The target is a LysR family transcriptional regulator from Gammaproteobacteria.

Target sequence: MLADVRVMENAAQSIGRKASNSDSRSQGIVSIATTDTLAEAFVLPALKQLHQHYPEISLRVLTGIDISDIAYHSVDLAIRGVRPDDNELVIKRLAIIEMGLYASRDYLARYGEPLRGEHFRGHELLLFPQQSVPRHWQDLCSETLENPNVVLESNSQQLLRAAARKGAGIGLLSCFLADNDDELVRIWPEQQDWVDIWLVVHPDVQRAVISALELSFSAARRP

Starting minibinder sequence: MSQPEYYLARLKKLLEQLFAVPPNDEEEGDRLADAILEILFIMEKEGMYDAIDEFWEYRDEMMDR

Modelled complex:
């Protein structure tokens, strides 16, 4: 009984998703679910050139949407740090992003710099929710997490960066964002984490949009 | 050389130039990225999908270096 109901619910959701996406494509709208940071850094730079060559295409960018809910939001593609397990979607790694630990000078003056081997004991952390990062992350920049004091969780890296700038704690932030922030100091600058960024797309999405996004990520993550 | 092979060779050279640009030279990086996209969009409109796929394989190889 319950298994049959779940199968019927999944089939109904799949049908609704396909119908909604078809309506968006007939109107020239390509909908993208991603984070605020990835949208600003990589989606917006692609927009000018894409519009110049494909003026019939509009982008609809939705931030703050959990990637597991892609069917309910009827998005055409997603750009996230977590890979879904849906086999009806095309999945490609766009980039590998360097992450580092950052805090304000004010925070470090009040709390001191964290020491290797102390597992952030006595420190405050600003992090993405655990479900928004790969499970293999059981440390931050090679420092084990053991009963960490996480004072803010957000799926907005801009909000985490703003909290770090206000001295609320140590944030794990993209180096391309935080290295250029004069109010932040990188902690353990020879240590980093790497995050895979995934493109998850319905097979029917126009290739021009995919190409523009792939190149935008390639240009910003040059070796 | 066929037209797809010509475009592919051009794309590979531009990508090599792009990856050689210092990260803080955003203007030159943007110029090269725009040039690459223009060629890719021409190739898409002409249906040169095998050559486009080969270009992305080359990009992936360069990023792994």
């Amino acid at each position: 009984m319950l298994a049959d109901v779940r199968v019927m619910e999944n089939a109904a959701q799949s049908i609704g998703r396909k119908a909604s996406n078809s309506d968006s494509r007939s109107q020239g709208i390509v909908s993208i679910a991603t984070t605020d940071t990835l949208a600003e850094a990589f989606v917006l730079p692609a927009l000018k050139q894409l519009h110049q060559h494909y003026p019939e295409i509009s982008l609809r960018v939705l931030t703050g949407i959990d990637i597991s809910d892609i069917a309910y939001h009827s998005v055409d593609l997603a750009i996230r740090g977590v890979r879904p397990d849906d086999n009806e979607l095309v999945i490609k790694r766009l980039a590998i992003i360097e992450m580092g630990l950052y805090a304000s000078r004010d925070y470090l003056a009040r709390y001191g710099e964290p020491l290797r081997g102390e597992h952030f004991r006595g420190h405050e952390l600003l992090l993405f929710p655990q479900q928004s990062v790969p499970r293999h992350w059981q440390d931050l920049c090679s420092e084990t997490l053991e009963n960490p004091n996480v004072v803010l969780e957000s799926n907005s890296q801009q909000l985490l960066r703003a909290a770090a700038r206000k001295g609320a704690g140590i944030g794990l932030l993209s180096c391309f964002l935080a290295d250029n922030d004069d109010e932040l100091v990188r902690i353990w600058p020879e240590q980093q984490d790497w995050v895979d960024i995934w493109l998850v797309v319905h097979p029917d999405v126009q290739r021009a949009v995919i190409s523009a996004l792939e190149l935008s990520f390639s240009a910003a993550r040059r070796p | 050389m066929s037209q797809p092979e010509y475009y592919l060779a051009r794309l590979k050279k531009l990508l090599e130039q792009l990856f050689a640009v210092p990260p803080n030279d955003e203007e030159e990086g943007d110029r090269l990225a725009d040039a690459i996209l223009e060629i890719l969009f021409i190739m898409e409109k002409e249906g040169m999908y095998d050559a486009i796929d080969e270009f992305w394989e080359y990009r992936d190889e360069m990023m792994d270096r």

Every structure and every change in binding described here comes from prediction, not measurement.

We begin with K45R, in the binder's second helix, which is predicted to be neutral. Lys45 hydrogen-bonds to the backbone of the target's His53 and rests against neighbouring Tyr54, and arginine does the same. Either long, positive side chain seems able to do this job. The starting design remains the parent, the best design so far and the one each step builds on.

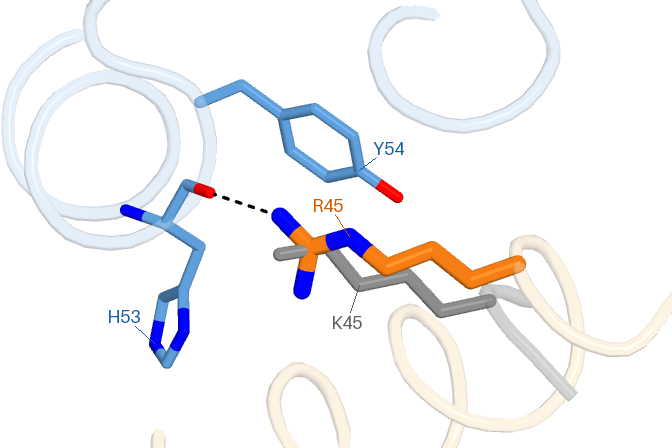
K45R beside the target's His53 and Tyr54, with the old side chain in gray, the new one in orange and target residues in blue. Dashes in these pictures mark polar contacts in a single prediction; the text follows the consensus of the predictions, so the two can differ.

The next step, V21S/E38L, is predicted to be strongly deleterious. In the parent, loop residue Val21 only grazes the target's Arg222, while Glu38, in the second helix, lies against the target's His53. The variant cannot be placed reliably on the target, so we have no new contacts to inspect, and this step alone cannot separate the two mutations. Neither is kept.

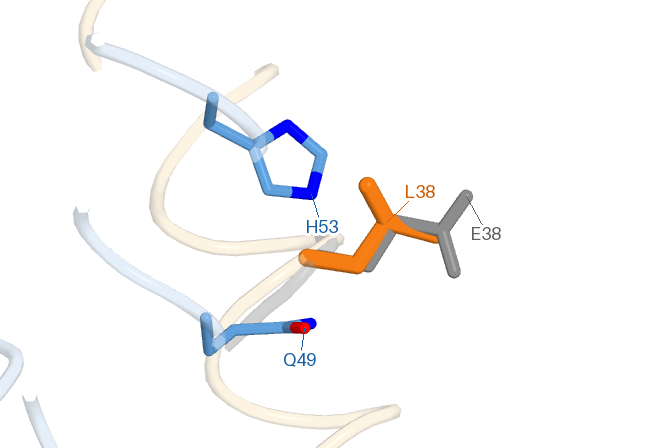
E38L near the target's Gln49 and His53, with the double variant laid onto the parent's pose.

With I36K, also in the second helix, the prediction is deleterious. Ile36 makes a hydrophobic contact with the target's Leu215. The lysine variant has no dependable bound model, but a charged group would plausibly be a poor partner for that nonpolar side chain. We keep isoleucine.

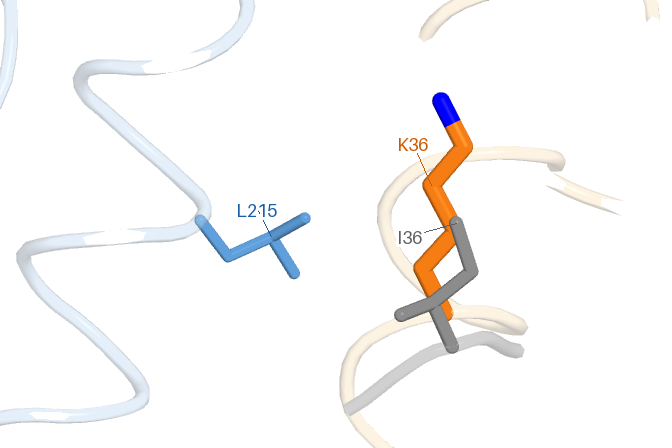
I36K next to the target's Leu215.

Now take E38L alone, which is predicted to be strongly deleterious. It can therefore account for the earlier double mutant's result without V21S. Leucine removes a polar, charged neighbour of the target's His53, but the binder's placement is again uncertain, and the contacts do not reveal the cause. Glu38 stays.

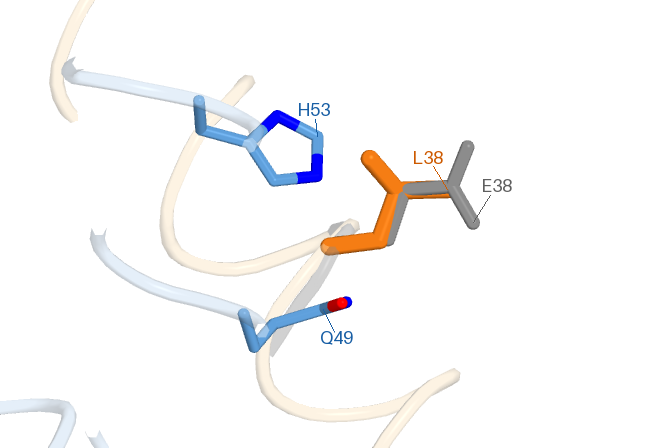
E38L superimposed on the parent's pose, with the target's Gln49 and His53.

One position back, L37F is predicted to be strongly beneficial. Leu37 touches the target's Gln49, Ala212 and Leu215. Phenylalanine keeps those partners and also reaches the target's His53, Tyr54 and Ser211. The larger, flat ring probably fills the space between these two stretches of the target more completely, while giving their aromatic residues a partner.

Elsewhere, the binder's Trp56 gains a hydrogen bond to the target's Ser211, and the binder's Asp34 and Phe41 give up some packing. This variant becomes the parent.

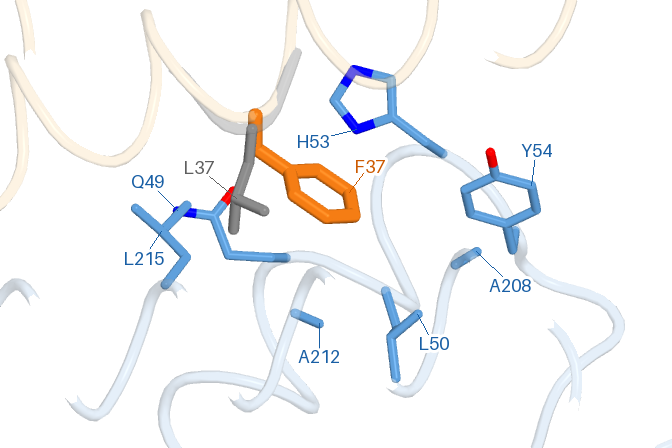
L37F among the target's Gln49, Leu50, His53, Tyr54, Ala208, Ala212 and Leu215.

On this parent, E38Y is predicted to be neutral. Glu38 now hydrogen-bonds to the target's His53, and tyrosine trades that bond for packing against the same residue. The binder's Glu44 also loses its salt bridge to the target's Arg207. Position 38 evidently needs no negative charge here, though leucine was tried before Phe37 arrived, so the comparison is indirect. The parent is unchanged.

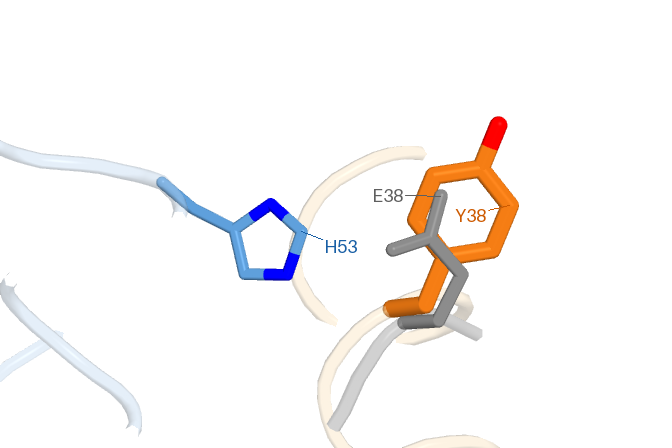
E38Y alongside the target's His53.

Moving to the third helix, M63F comes out neutral in the prediction. Met63 sits against the target's Leu94 and Arg221. Phenylalanine keeps Leu94, leaves Arg221 and extends along the target's strand to Ala95 and Ile96. This looks like an even exchange of packing, and it is not carried forward.

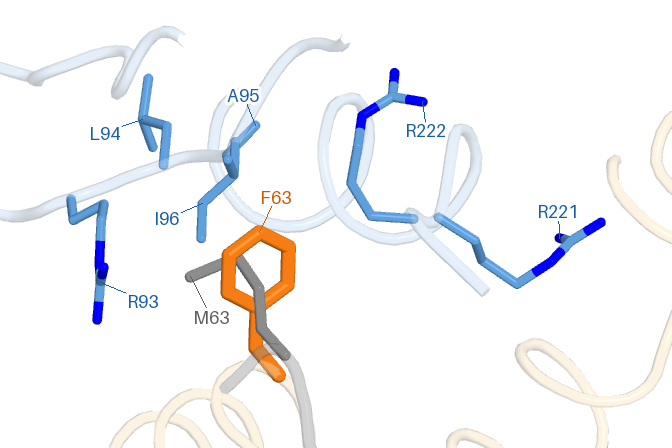
M63F with the target's Arg93, Leu94, Ala95, Ile96, Arg221 and Arg222.

Back in the second helix, F37M is predicted to be deleterious. On the target, methionine still meets Gln49, Ala212 and Leu215 and adds Leu50, but it loses His53, Tyr54 and Ser211, the very partners that phenylalanine had gained. The binder's Glu44 also shifts from the target's Arg207 to Tyr54. With both leucine and methionine behind phenylalanine, the ring's shape and reach appear to matter beyond hydrophobicity alone. Phe37 stays.

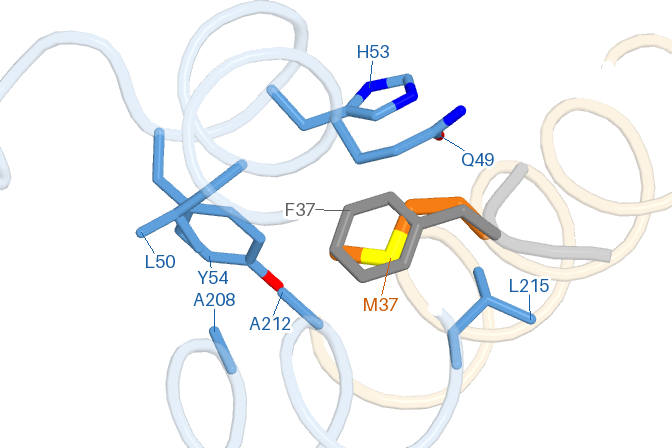
F37M surrounded by the target's Gln49, Leu50, His53, Tyr54, Ala208, Ala212 and Leu215.

The pair E38A/F41V is predicted to be neutral. Alanine loses the hydrogen bond from Glu38 to the target's His53 and hardly reaches that residue. Valine, a helical turn along, touches the target's His53 and Tyr54 just as Phe41 does. Unless the two effects cancel, this parent needs neither that bond nor a large ring at 41. The earlier cost of leucine at 38 remains unexplained, and we keep the parent.

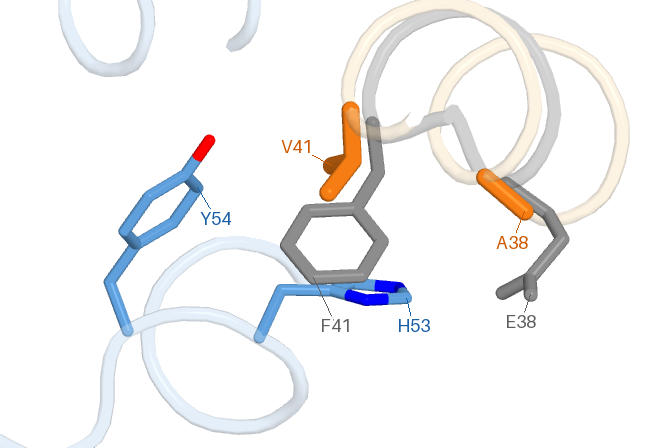
E38A/F41V facing the target's His53 and Tyr54.

For D34E, the predicted effect is deleterious. Asp34, in the second helix, hydrogen-bonds to the target's Gln49, whereas glutamate only brushes Gln49 and nearby Gln52. The charge is the same, so the likely issue is geometry: an extra methylene may carry the carboxylate out of bonding position. Aspartate is retained.

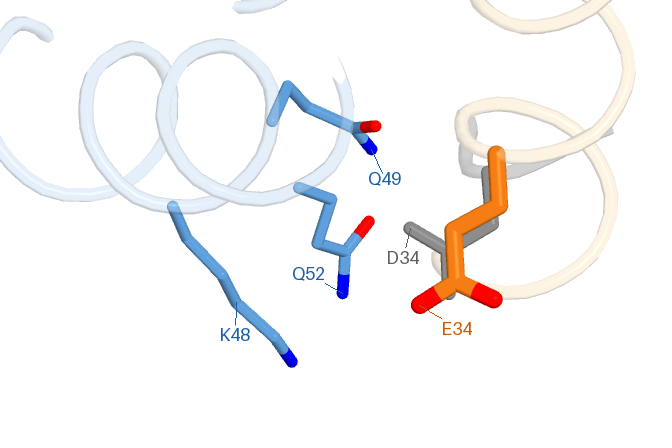
D34E near the target's Lys48, Gln49 and Gln52.

Next comes F41V/W56F, predicted to be neutral. Valine again preserves the contacts with the target's His53 and Tyr54. In the third helix, Phe56 still lies against the target's Ser211 and Glu214, but lacks tryptophan's hydrogen bond to Ser211 and its contact with Leu215. New hydrogen bonds may compensate: the backbone of the binder's Ala33 bonds to the target's Gln49, and the binder's Glu44 bonds to the target's Tyr54 while losing its salt bridge. Neither mutation is adopted.

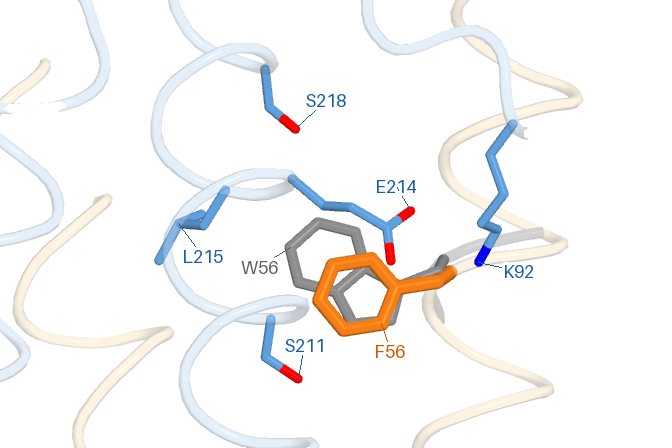
W56F with the target's Lys92, Ser211, Glu214, Leu215 and Ser218.

The mutation I36W is predicted to be strongly deleterious. Tryptophan keeps isoleucine's contact with the target's Leu215 and adds Ser218 and Ala219. However, the binder's Phe37 comes away from the target's His53 and Tyr54, and the binder's Phe19 from the target's Ser218. The bulky ring seems to shift how the binder sits, gaining local contacts at the expense of more valuable ones. Together with lysine, this suggests that position 36 suits a nonpolar residue of moderate size, and Ile36 stays.

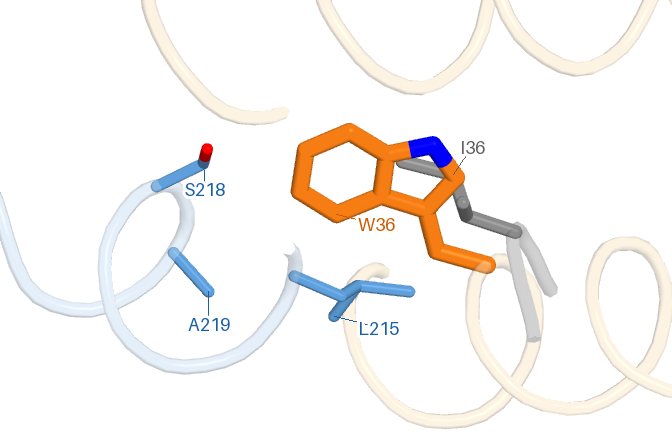
I36W beside the target's Leu215, Ser218 and Ala219.

In the third helix, D53N is predicted to be deleterious. The binder's Asp53 forms a salt bridge with the target's Arg207, while asparagine, similar in size but uncharged, makes only glancing contact. The hydrogen bond from the binder's Trp56 to the target's Ser211 also disappears, though F41V/W56F lost it without a net penalty. The missing charge is thus the likelier cause, and we keep aspartate.

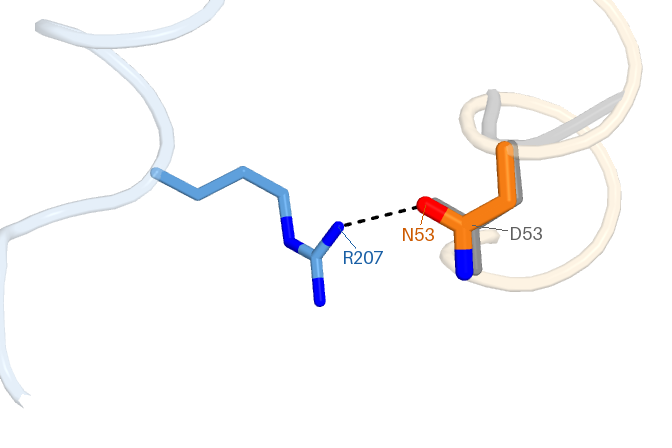
D53N opposite the target's Arg207.

A turn earlier in that helix, Y49L gives a neutral prediction. Leucine leans on the target's Arg207 as tyrosine does, so this contact apparently needs no aromatic ring. The binder's Glu44 moves from Arg207 to the target's Tyr54, another sign that its salt bridge is replaceable. The parent stands.

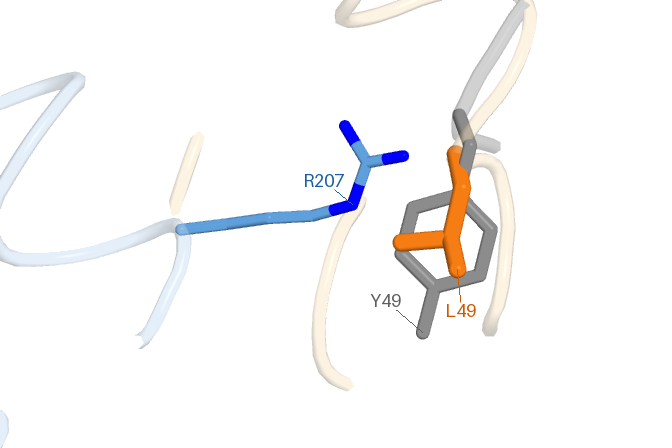
Y49L next to the target's Arg207.

The step G29K/F41T, with both mutations in the second helix, is predicted to be beneficial. Gly29 scarcely meets the target's Arg222, and lysine only skims the target's Ala219 and Arg221. Threonine keeps the contacts of Phe41 with the target's His53 and Tyr54. Meanwhile, the binder's Phe19 gains the target's Arg221, and the binder's Glu38 loses its hydrogen bond to His53.

These contacts do not clearly explain the gain. Replacing glycine may steady the helix, or threonine may suit a partly exposed site, but neither mutation is tried alone, so the credit belongs to the pair. Both are carried forward.

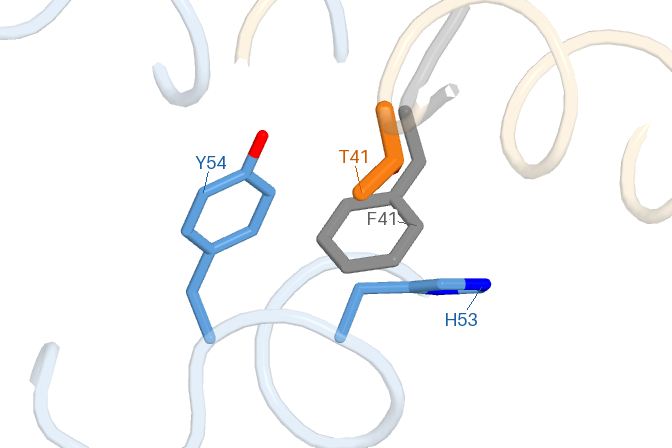
F41T against the target's His53 and Tyr54.

The best design overall therefore carries G29K/L37F/F41T. It is predicted to bind far better than the starting design, and its interface is modelled with confidence.

Final sequence: MSQPEYYLARLKKLLEQLFAVPPNDEEEKDRLADAIFEILTIMEKEGMYDAIDEFWEYRDEMMDR

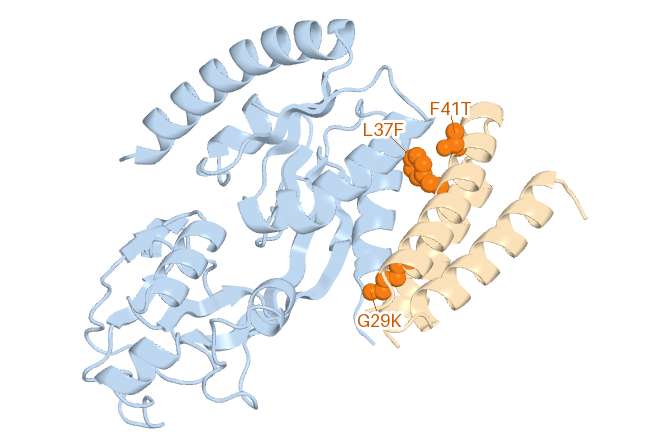
The whole final complex, with the target in pale blue, the binder in pale orange and the G29K/L37F/F41T side chains as orange spheres.

So what does this target want from a binder? Most clearly, the predictions favor phenylalanine at binder position 37, spanning from the target's Gln49, His53 and Tyr54 to its Ser211, Ala212 and Leu215. Beside it, they favor a medium-sized hydrophobic residue, Ile36, against the target's Leu215. They also favor aspartate at binder positions 34 and 53, one hydrogen-bonding to the target's Gln49 and the other pairing with its Arg207. In the final model, the binder's Arg59, Asp60 and Asp64 add salt bridges to the target's Glu214, Lys92 and Arg93, respectively, though no step tests them.

Lys29 and Thr41 are favored together, and binder positions 45, 49, 56 and 63 accept the related side chains tried, with 56 changed only as part of a pair. The predictions argue against lysine or tryptophan at 36, giving up the ring at 37, lengthening the acid at 34 and removing the charge at 53. They also disfavor leucine at 38, at least in the starting design.